Researcher: The site on this Thoeris anti-defense 2-like domain-containing protein from Cytobacillus mixes acidic, glycine-rich loops with hydrophobic side chains and an arginine. How can an antibody Fv satisfy them all?

The target sequence is MNIQEAAKKAKEQGKHIQRDTDGGWECIKIKPTDSSDRCILVVIDGPKVSKTKPNAQRRGWQPSASDIVANDWIVVD

The starting Fv is VH: EVQLVESGGGLVQPGGSLRLSCAASGLTLSKYAMSWVRQAPGKGLEWVSVFAKKGNTNNADSVKGRFTISRDNSKNTLYLQMNSLRAEDTAVYYCARDYGGLFMDVWGQGTTVTVSS VL: DIQMTQSPSSLSASVGDRVTITCRASQSNDYSFNWYQQKPGKAPKLLIYAGFILQSGVPSRFSGSGSGTDFTLTISSLQPEDFAIYYCQELDFHGKKATFGPGTKVDIK

Backbone model:
Amino acid sequence: MNIQEAAKKAKEQGKHIQRDTDGGWECIKIKPTDSSDRCILVVIDGPKVSKTKPNAQRRGWQPSASDIVANDWIVVD
Amino acid sequence: EVQLVESGGGLVQPGGSLRLSCAASGLTLSKYAMSWVRQAPGKGLEWVSVFAKKGNTNNADSVKGRFTISRDNSKNTLYLQMNSLRAEDTAVYYCARDYGGLFMDVWGQGTTVTVSS
Amino acid sequence: DIQMTQSPSSLSASVGDRVTITCRASQSNDYSFNWYQQKPGKAPKLLIYAGFILQSGVPSRFSGSGSGTDFTLTISSLQPEDFAIYYCQELDFHGKKATFGPGTKVDIK
């Protein structure tokens, strides 16, 4: 699926998008939002910020050109 | 608590072999990429090898063809087989949990390898 | 292959000083840029990952900034326990290679 299709579907379902490839994409997912946080990078099974907070996150995800044109995007929880 | 404990270091002659072990507790190795990082005396950190979460491996050019990283999931242990050792392989060897090329957050205390005649 | 430089290679500073360490990579990567602290005889400790995210338990006086090829670690008010060697690191985002910077030693003045 391309990034447009994946992002639309993930927004509708409250889910995330990920490249279906090994390496770094095995460990991150992107939450598409319309908020001032923009798209949010979430570390899968990453270190917790505290005992009670969610996985580490980075607002303002900036895709590479290769990410934008990729066709291996999937929707994940 | 999460721990990584390296062992198997020692004194070895040039051309010799050693196998390093990294035993994990408090984490399941098969859920993560794992790396070996070394540090020669008085020098900086040098990445050596990675065992990716899905089982692919890669070595630094300096050790390619001589070192082999492997993992035994039943023992929750990472290995580094080091063959054809050279003086420049003398270092403290750390194992580390690697988040798929993002960062290394858990480190062992290291095991020392000395390659000398 | 990624080439890394760090500046300065060493510095002397007093407790309470603001310390800035820079790292430059030969290739751009905003996903996998990290900072580590290492004290003598100890393993490295992750301080900051993904350029600016503070690792759990790291004091807020540490911060990361920058993007592309240029990244900065700042210690806003140096404490006695902060005298150490600091390494930047960039990883190939596909998890195939890692490169550490040469290190910056922070000494007591």

Modeller: Every structure and binding change here is computed, not measured. H: and L: mark the binder's heavy and light chains, each numbered sequentially, and unprefixed residues are the target's.

Researcher: Is there any binding benefit from H:lysine 54 to arginine with L:phenylalanine 93 to leucine?

Modeller: No predicted benefit, no harm. In CDR-H2, lysine rests against Glu26, whereas arginine forms salt bridges with Asp20 and Glu26. In CDR-L3, leucine gives up phenylalanine's close fit against Gly24, Trp25 and Ile28. Gain and loss may cancel.

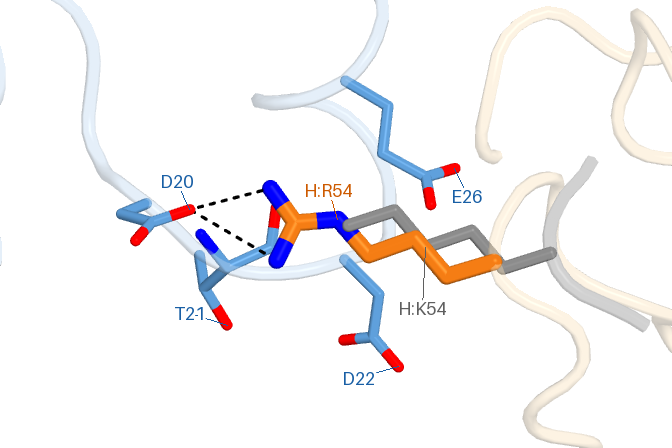
H:Lysine 54 to arginine near Asp20 and Glu26, with the old side chain gray, the new one orange and target residues blue. Each close-up shows one of several predicted models, with close polar atoms joined by dashes; a bond that most other predictions lack is treated as absent in the text.

Researcher: In short, what is the expected effect of L:alanine 50 to aspartate, L:glutamine 55 to leucine and L:histidine 94 to asparagine?

Modeller: Essentially none is expected. L:Asp50 pairs with Arg58 and L:Leu55 meets Pro47, while L:Asn94 has no steady partner. However, L:Phe52 and L:Ile53 leave Arg58, perhaps offsetting the salt bridge.

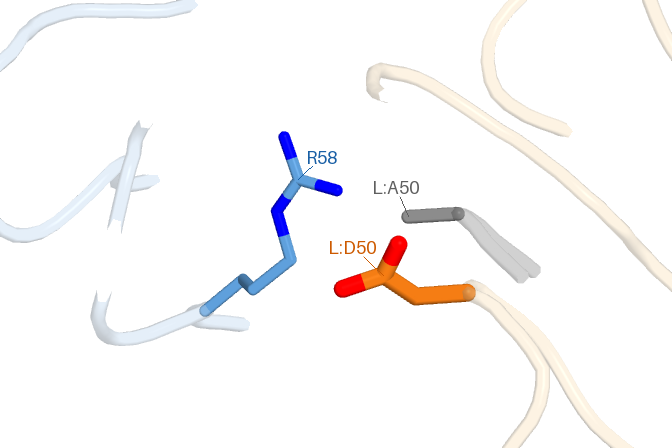
L:Alanine 50 to aspartate, beside Arg58.

Researcher: Would H:lysine 54 to aspartate with L:tyrosine 31 to threonine make the binder better?

Modeller: Probably not; it looks worse. No reliable placement emerges, so explanations are tentative. Aspartate would face an acidic loop, and threonine lacks the CDR-L1 ring that touches Ile28, Leu41 and Trp61.

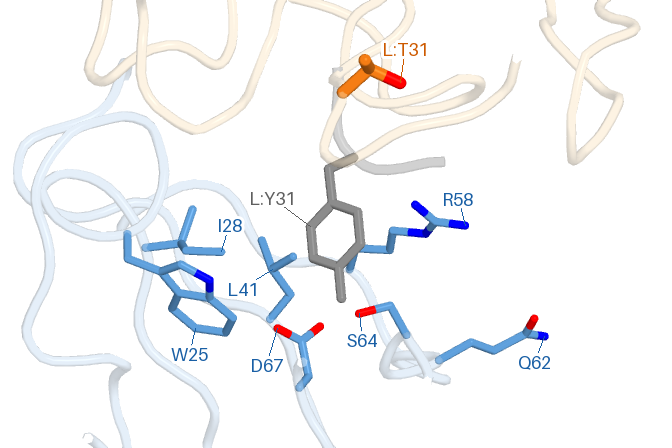
L:Tyrosine 31 to threonine, overlaid on the earlier pose near Ile28 and Leu41.

Researcher: Any benefit from H:lysine 54 to arginine, L:aspartate 30 to tyrosine, L:tyrosine 49 to aspartate and L:serine 56 to alanine?

Modeller: Neither benefit nor harm is predicted. Arginine again bridges Asp20 and Glu26. L:Tyr30 reaches Gln62 but loses a backbone hydrogen bond to Arg58, L:Asp49 only grazes Ala56, and L:Ala56 drops a faint contact with Lys48.

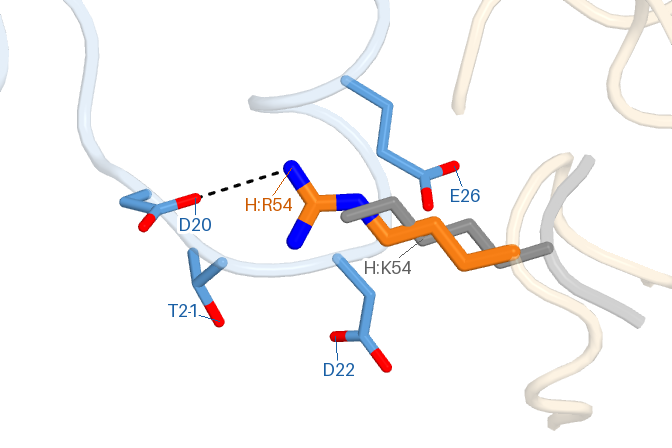
H:Lysine 54 to arginine, beside Asp20, Thr21, Asp22 and Glu26.

Researcher: What should I expect from L:phenylalanine 52 to leucine with L:glycine 95 to isoleucine?

Modeller: About the same predicted binding. Leucine largely withdraws from Arg58, though L:Asp30 gains a salt bridge there, possibly compensating. L:95 has no steady contact either way, and the starting design remains the parent sequence.

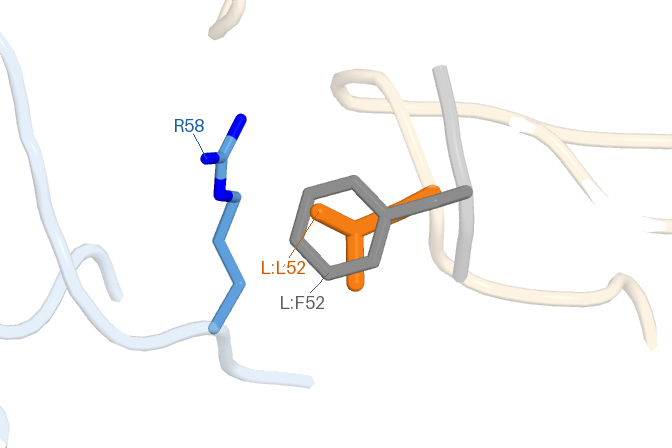
L:Phenylalanine 52 to leucine, beside Arg58.

Researcher: Would H:alanine 52 to tyrosine, H:lysine 54 to arginine, H:asparagine 56 to serine and L:phenylalanine 93 to leucine improve it?

Modeller: Probably, yes, and this becomes the parent sequence. H:Tyr52 lies against Asp22 and Gly23, which alanine does not reach. H:Arg54 pairs with Asp20, H:Ser56 keeps the hydrogen bond to Asp22, and L:Leu93 loses contact. The arginine and leucine together are neutral in the first step, so I suspect the added ring, though the serine may contribute.

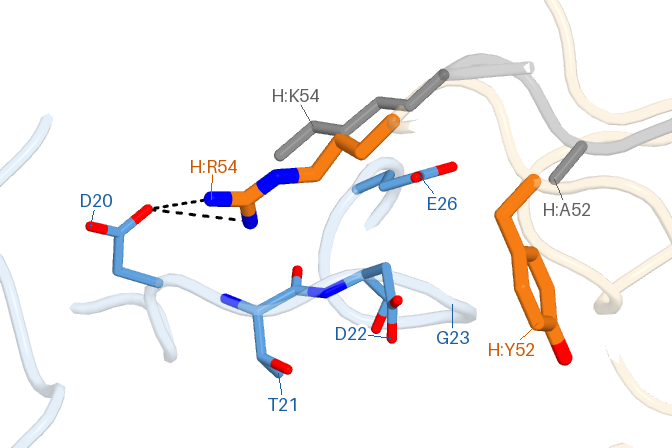
H:Lysine 54 to arginine and H:alanine 52 to tyrosine, near Asp20, Asp22 and Gly23.

Researcher: Does binding benefit from L:aspartate 30 to tryptophan with L:leucine 91 to tyrosine?

Modeller: Yes, a predicted benefit, and both carry forward. Tryptophan keeps the backbone bond to Arg58 while spreading across Leu41, Arg58, Gly60 and Trp61. L:Tyr91 touches Gly23 and hydrogen-bonds to its backbone, where leucine has no steady contact. Both plausibly fill unused space.

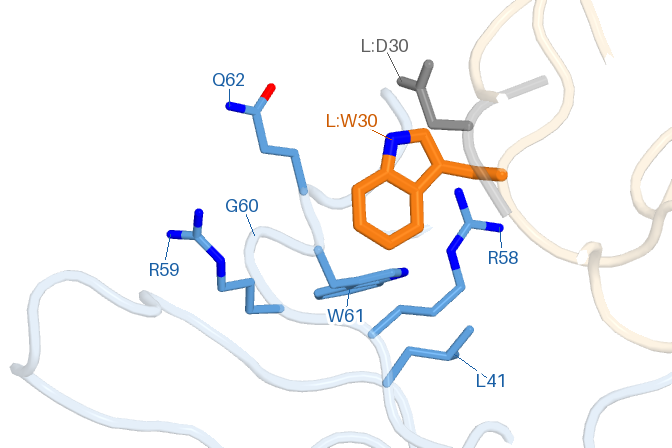
L:Aspartate 30 to tryptophan, near Leu41, Arg58, Gly60 and Trp61.

Researcher: Briefly, what is the expected effect of L:tyrosine 31 to phenylalanine, L:phenylalanine 52 to aspartate and L:histidine 94 to aspartate?

Modeller: They are expected to enhance binding, and all join the parent sequence. L:Phe31 keeps Ile28 and Leu41 but loses Trp61, and L:Asp52 lets go of Arg58. L:Asp94 gains a hydrogen bond to Ser64, though uncomfortably near Asp67, and H:Tyr99 regains one to the Asp45 backbone. These mixed changes do not clearly explain the gain.

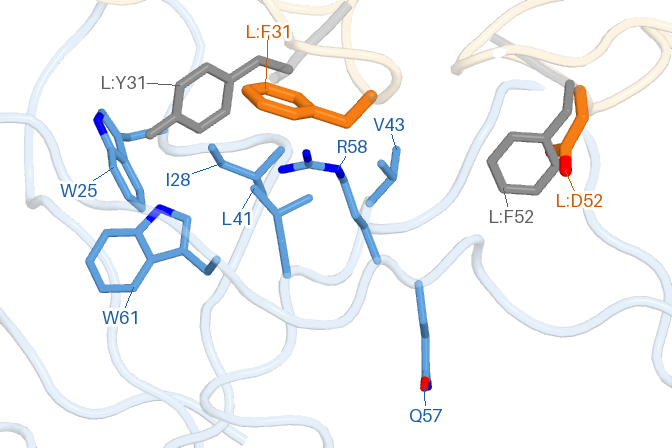
L:Tyrosine 31 to phenylalanine and L:phenylalanine 52 to aspartate, near Ile28, Leu41 and Arg58.

Researcher: Would H:glycine 100 to tryptophan, H:leucine 102 to valine and L:tyrosine 49 to valine make it better?

Modeller: Probably not; it looks worse. In CDR-H3, tryptophan keeps the backbone bond to Gly24 and adds contact with Glu26 and Cys27. But H:Val102 scarcely reaches Cys27, L:Val49 loses its faint contacts, and H:Tyr99 loses Cys27 and Asp45. The added bulk may displace that tyrosine.

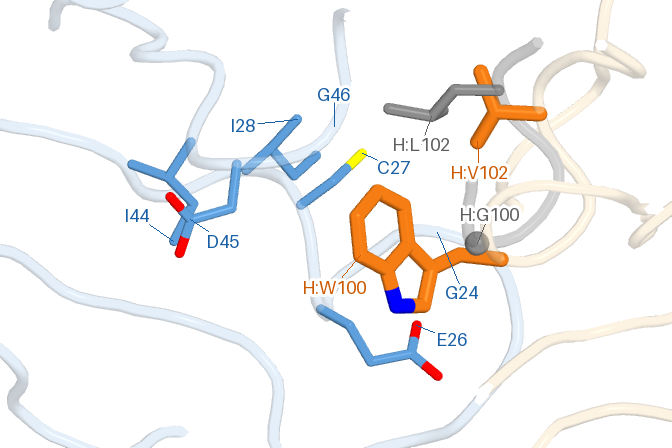
H:Glycine 100 to tryptophan and H:leucine 102 to valine, near Gly24, Glu26 and Cys27.

Researcher: Any benefit from H:phenylalanine 103 to leucine, L:phenylalanine 31 to serine, L:tyrosine 91 to tryptophan and L:lysine 96 to asparagine?

Modeller: None. Together they are a large predicted liability. H:Leu103 gains Pro47, but L:Ser31 gives up the hydrophobic fit against Ile28 and Leu41. L:Trp91 loses Gly23 and L:Asn96 only brushes it, so both regions probably suffer.

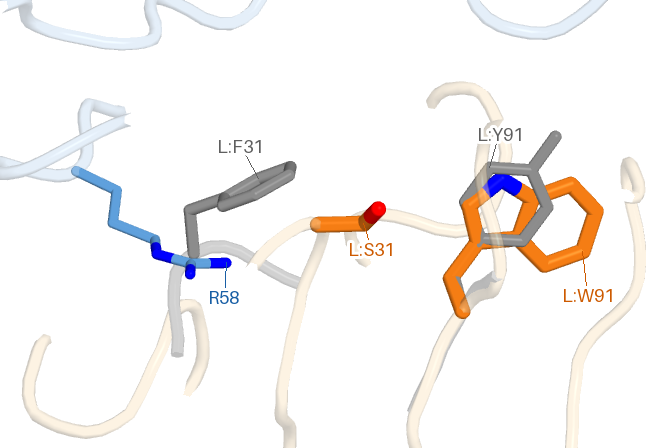
L:Phenylalanine 31 to serine and L:tyrosine 91 to tryptophan, with Arg58 drawn and the old binder overlaid on the new pose.

Researcher: What is expected of H:tyrosine 52 to glutamine, H:tyrosine 99 to tryptophan, H:glycine 100 to leucine and L:leucine 93 to tyrosine?

Modeller: They are expected to diminish binding sharply. H:Gln52 still meets Asp22 and Gly23, and L:Tyr93 trades Gly24 and Trp25 for a bond to Gln62. But H:Trp99 lacks tyrosine's hydrogen bonds to the Ile44 and Asp45 backbone. H:Leu100 loses the Gly24 bond and presses on Gly23, perhaps displacing L:Tyr91, which loses its hold there.

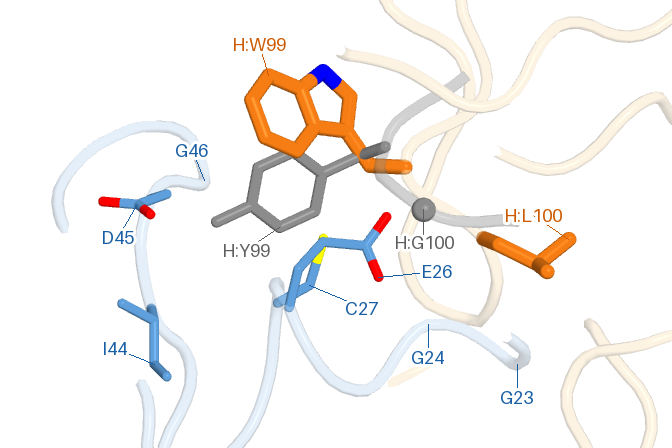
H:Tyrosine 99 to tryptophan and H:glycine 100 to leucine, near Gly23, Gly24, Ile44 and Asp45.

Researcher: Would L:glycine 51 to alanine with L:serine 56 to tyrosine give a better binder?

Modeller: Probably, yes, and both enter the parent sequence. The contacts explain little: L:Ala51 skims Arg58, L:Tyr56 drops serine's faint touch on Lys48, and framework L:Gly66 gains a backbone bond to Arg58. Alanine might stiffen CDR-L2, but that is conjecture.

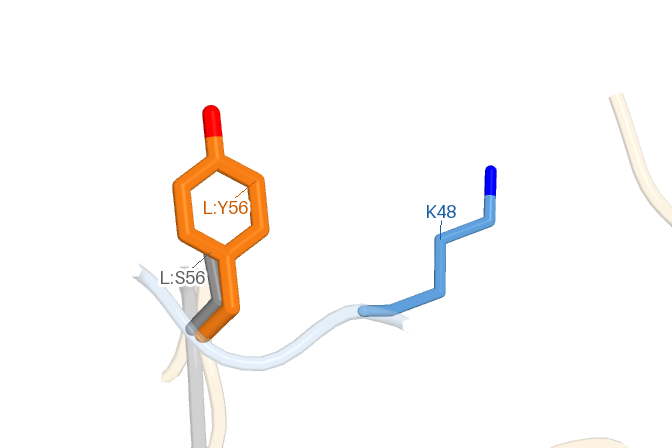
L:Serine 56 to tyrosine, with Lys48 drawn.

Researcher: Is there a benefit from H:tyrosine 52 to aspartate, H:glycine 55 to leucine, L:phenylalanine 31 to isoleucine and L:tyrosine 91 to tryptophan?

Modeller: None; the predicted loss is large. The complex is too uncertain to read new contacts. The mutations remove rings from Asp22, Gly23, Ile28 and Leu41, alter a glycine bonded to Asp22, and could put like charges together.

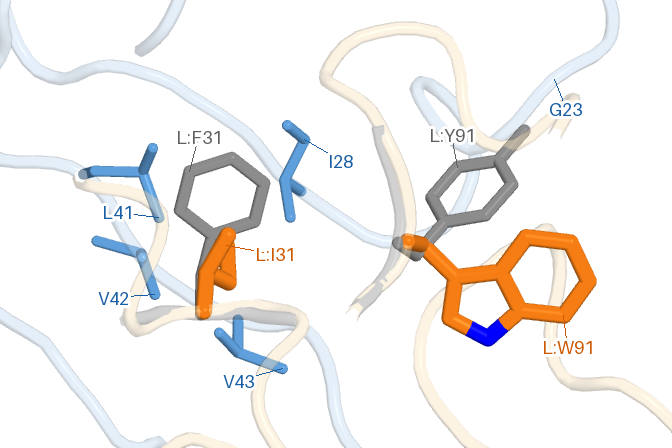
L:Phenylalanine 31 to isoleucine and L:tyrosine 91 to tryptophan, overlaid on the earlier pose near Gly23, Ile28 and Leu41.

Researcher: What effect do you expect from H:arginine 54 to histidine, H:arginine 97 to isoleucine, H:glycine 100 to threonine and L:phenylalanine 31 to valine?

Modeller: Much weaker predicted binding. Histidine keeps Asp22 but loses the Asp20 salt bridge, and H:Ile97 leaves Pro47. L:Val31 retains its hydrophobic partners and H:Thr100 its Gly24 bond. H:Tyr99 again loses hydrogen bonding, as it does in every variant that replaces H:Gly100.

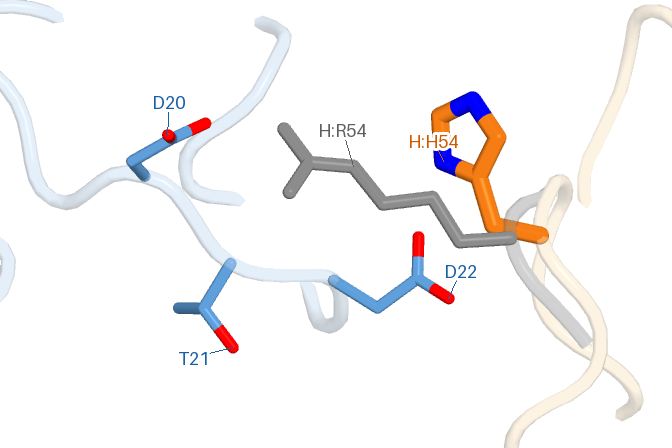
H:Arginine 54 to histidine, beside Asp20, Thr21 and Asp22.

Researcher: Would H:phenylalanine 103 to glycine, L:tryptophan 30 to phenylalanine and L:lysine 96 to threonine improve it?

Modeller: Probably not; it looks far worse. Tryptophan spans Leu41, Val43 and Ala56 through Arg58, whereas phenylalanine keeps only Arg58. L:Thr96 loses marginal contacts, and the binder shifts position. H:Phe103 has no steady target contact in the parent sequence but may support its loop.

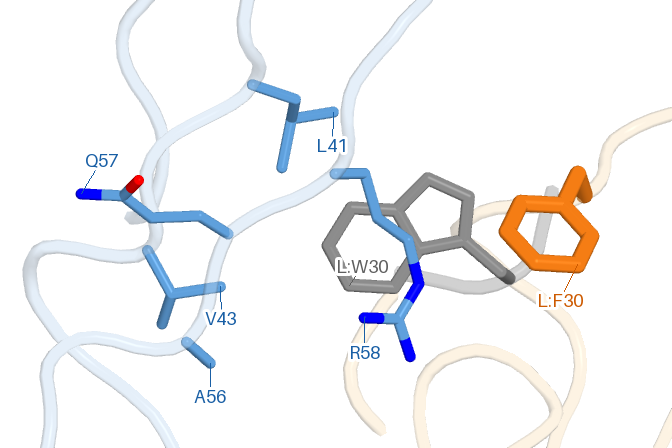
L:Tryptophan 30 to phenylalanine, near Leu41, Val43 and Arg58.

Researcher: Any benefit from L:tryptophan 30 to glutamate with L:aspartate 94 to tyrosine?

Modeller: None. They are a major predicted liability. L:Tyr94 replaces the like-charge encounter with a hydrogen bond to Asp67, but glutamate only grazes Arg58, and H:Tyr99 loses its bonds to the target backbone. Uncovering the hydrophobic surface probably outweighs any electrostatic relief.

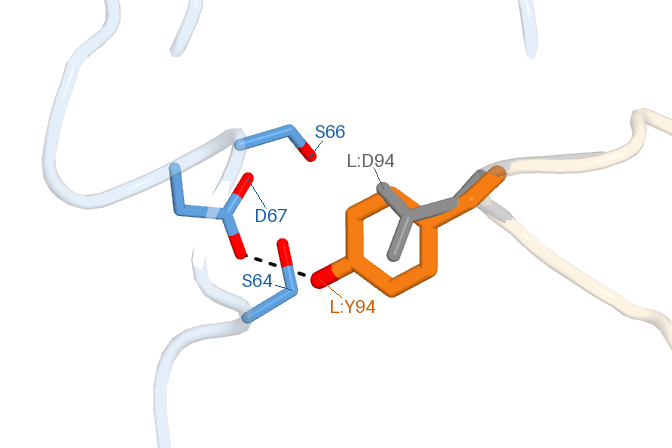
L:Aspartate 94 to tyrosine, near Ser64, Ser66 and Asp67.

Researcher: Which design is best overall, and what does this target want?

Modeller: The design from step twelve is predicted to bind far better than the start, with a confidently modelled interface.

Its sequence is VH: EVQLVESGGGLVQPGGSLRLSCAASGLTLSKYAMSWVRQAPGKGLEWVSVFYKRGSTNNADSVKGRFTISRDNSKNTLYLQMNSLRAEDTAVYYCARDYGGLFMDVWGQGTTVTVSS VL: DIQMTQSPSSLSASVGDRVTITCRASQSNWFSFNWYQQKPGKAPKLLIYAADILQYGVPSRFSGSGSGTDFTLTISSLQPEDFAIYYCQEYDLDGKKATFGPGTKVDIK

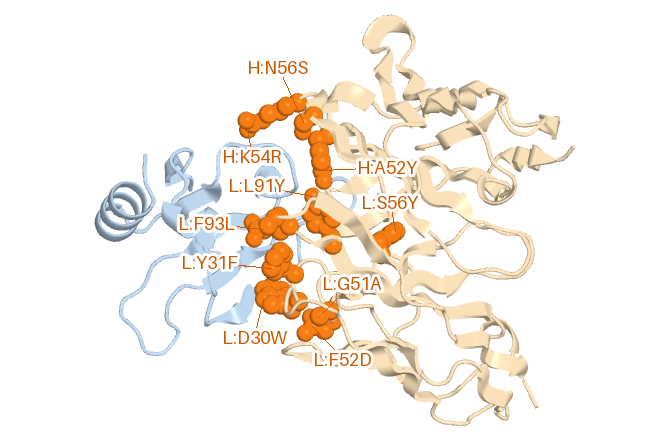
The whole final complex, with the target pale blue, the binder pale orange and side chains that differ from the start as orange spheres.

Modeller: Mutations come in groups, so individual credit is inferred. The predictions favor a broad tryptophan at L:30 and an aromatic ring at L:31 over the patch around Ile28, Leu41 and Val43. Against the loop from Asp20 to Gly24, they favor tyrosines at H:52 and L:91, with H:Arg54 pairing with Asp20. H:Tyr99 bonds to the Ile44 and Asp45 backbone, apparently helped by a small H:Gly100 next door. Salt bridges to Arg58, including L:Asp52's in the final design, show no clear benefit of their own. The predictions argue against shrinking L:30 or L:31, enlarging H:100 or L:91, and placing acids at H:52 or H:54.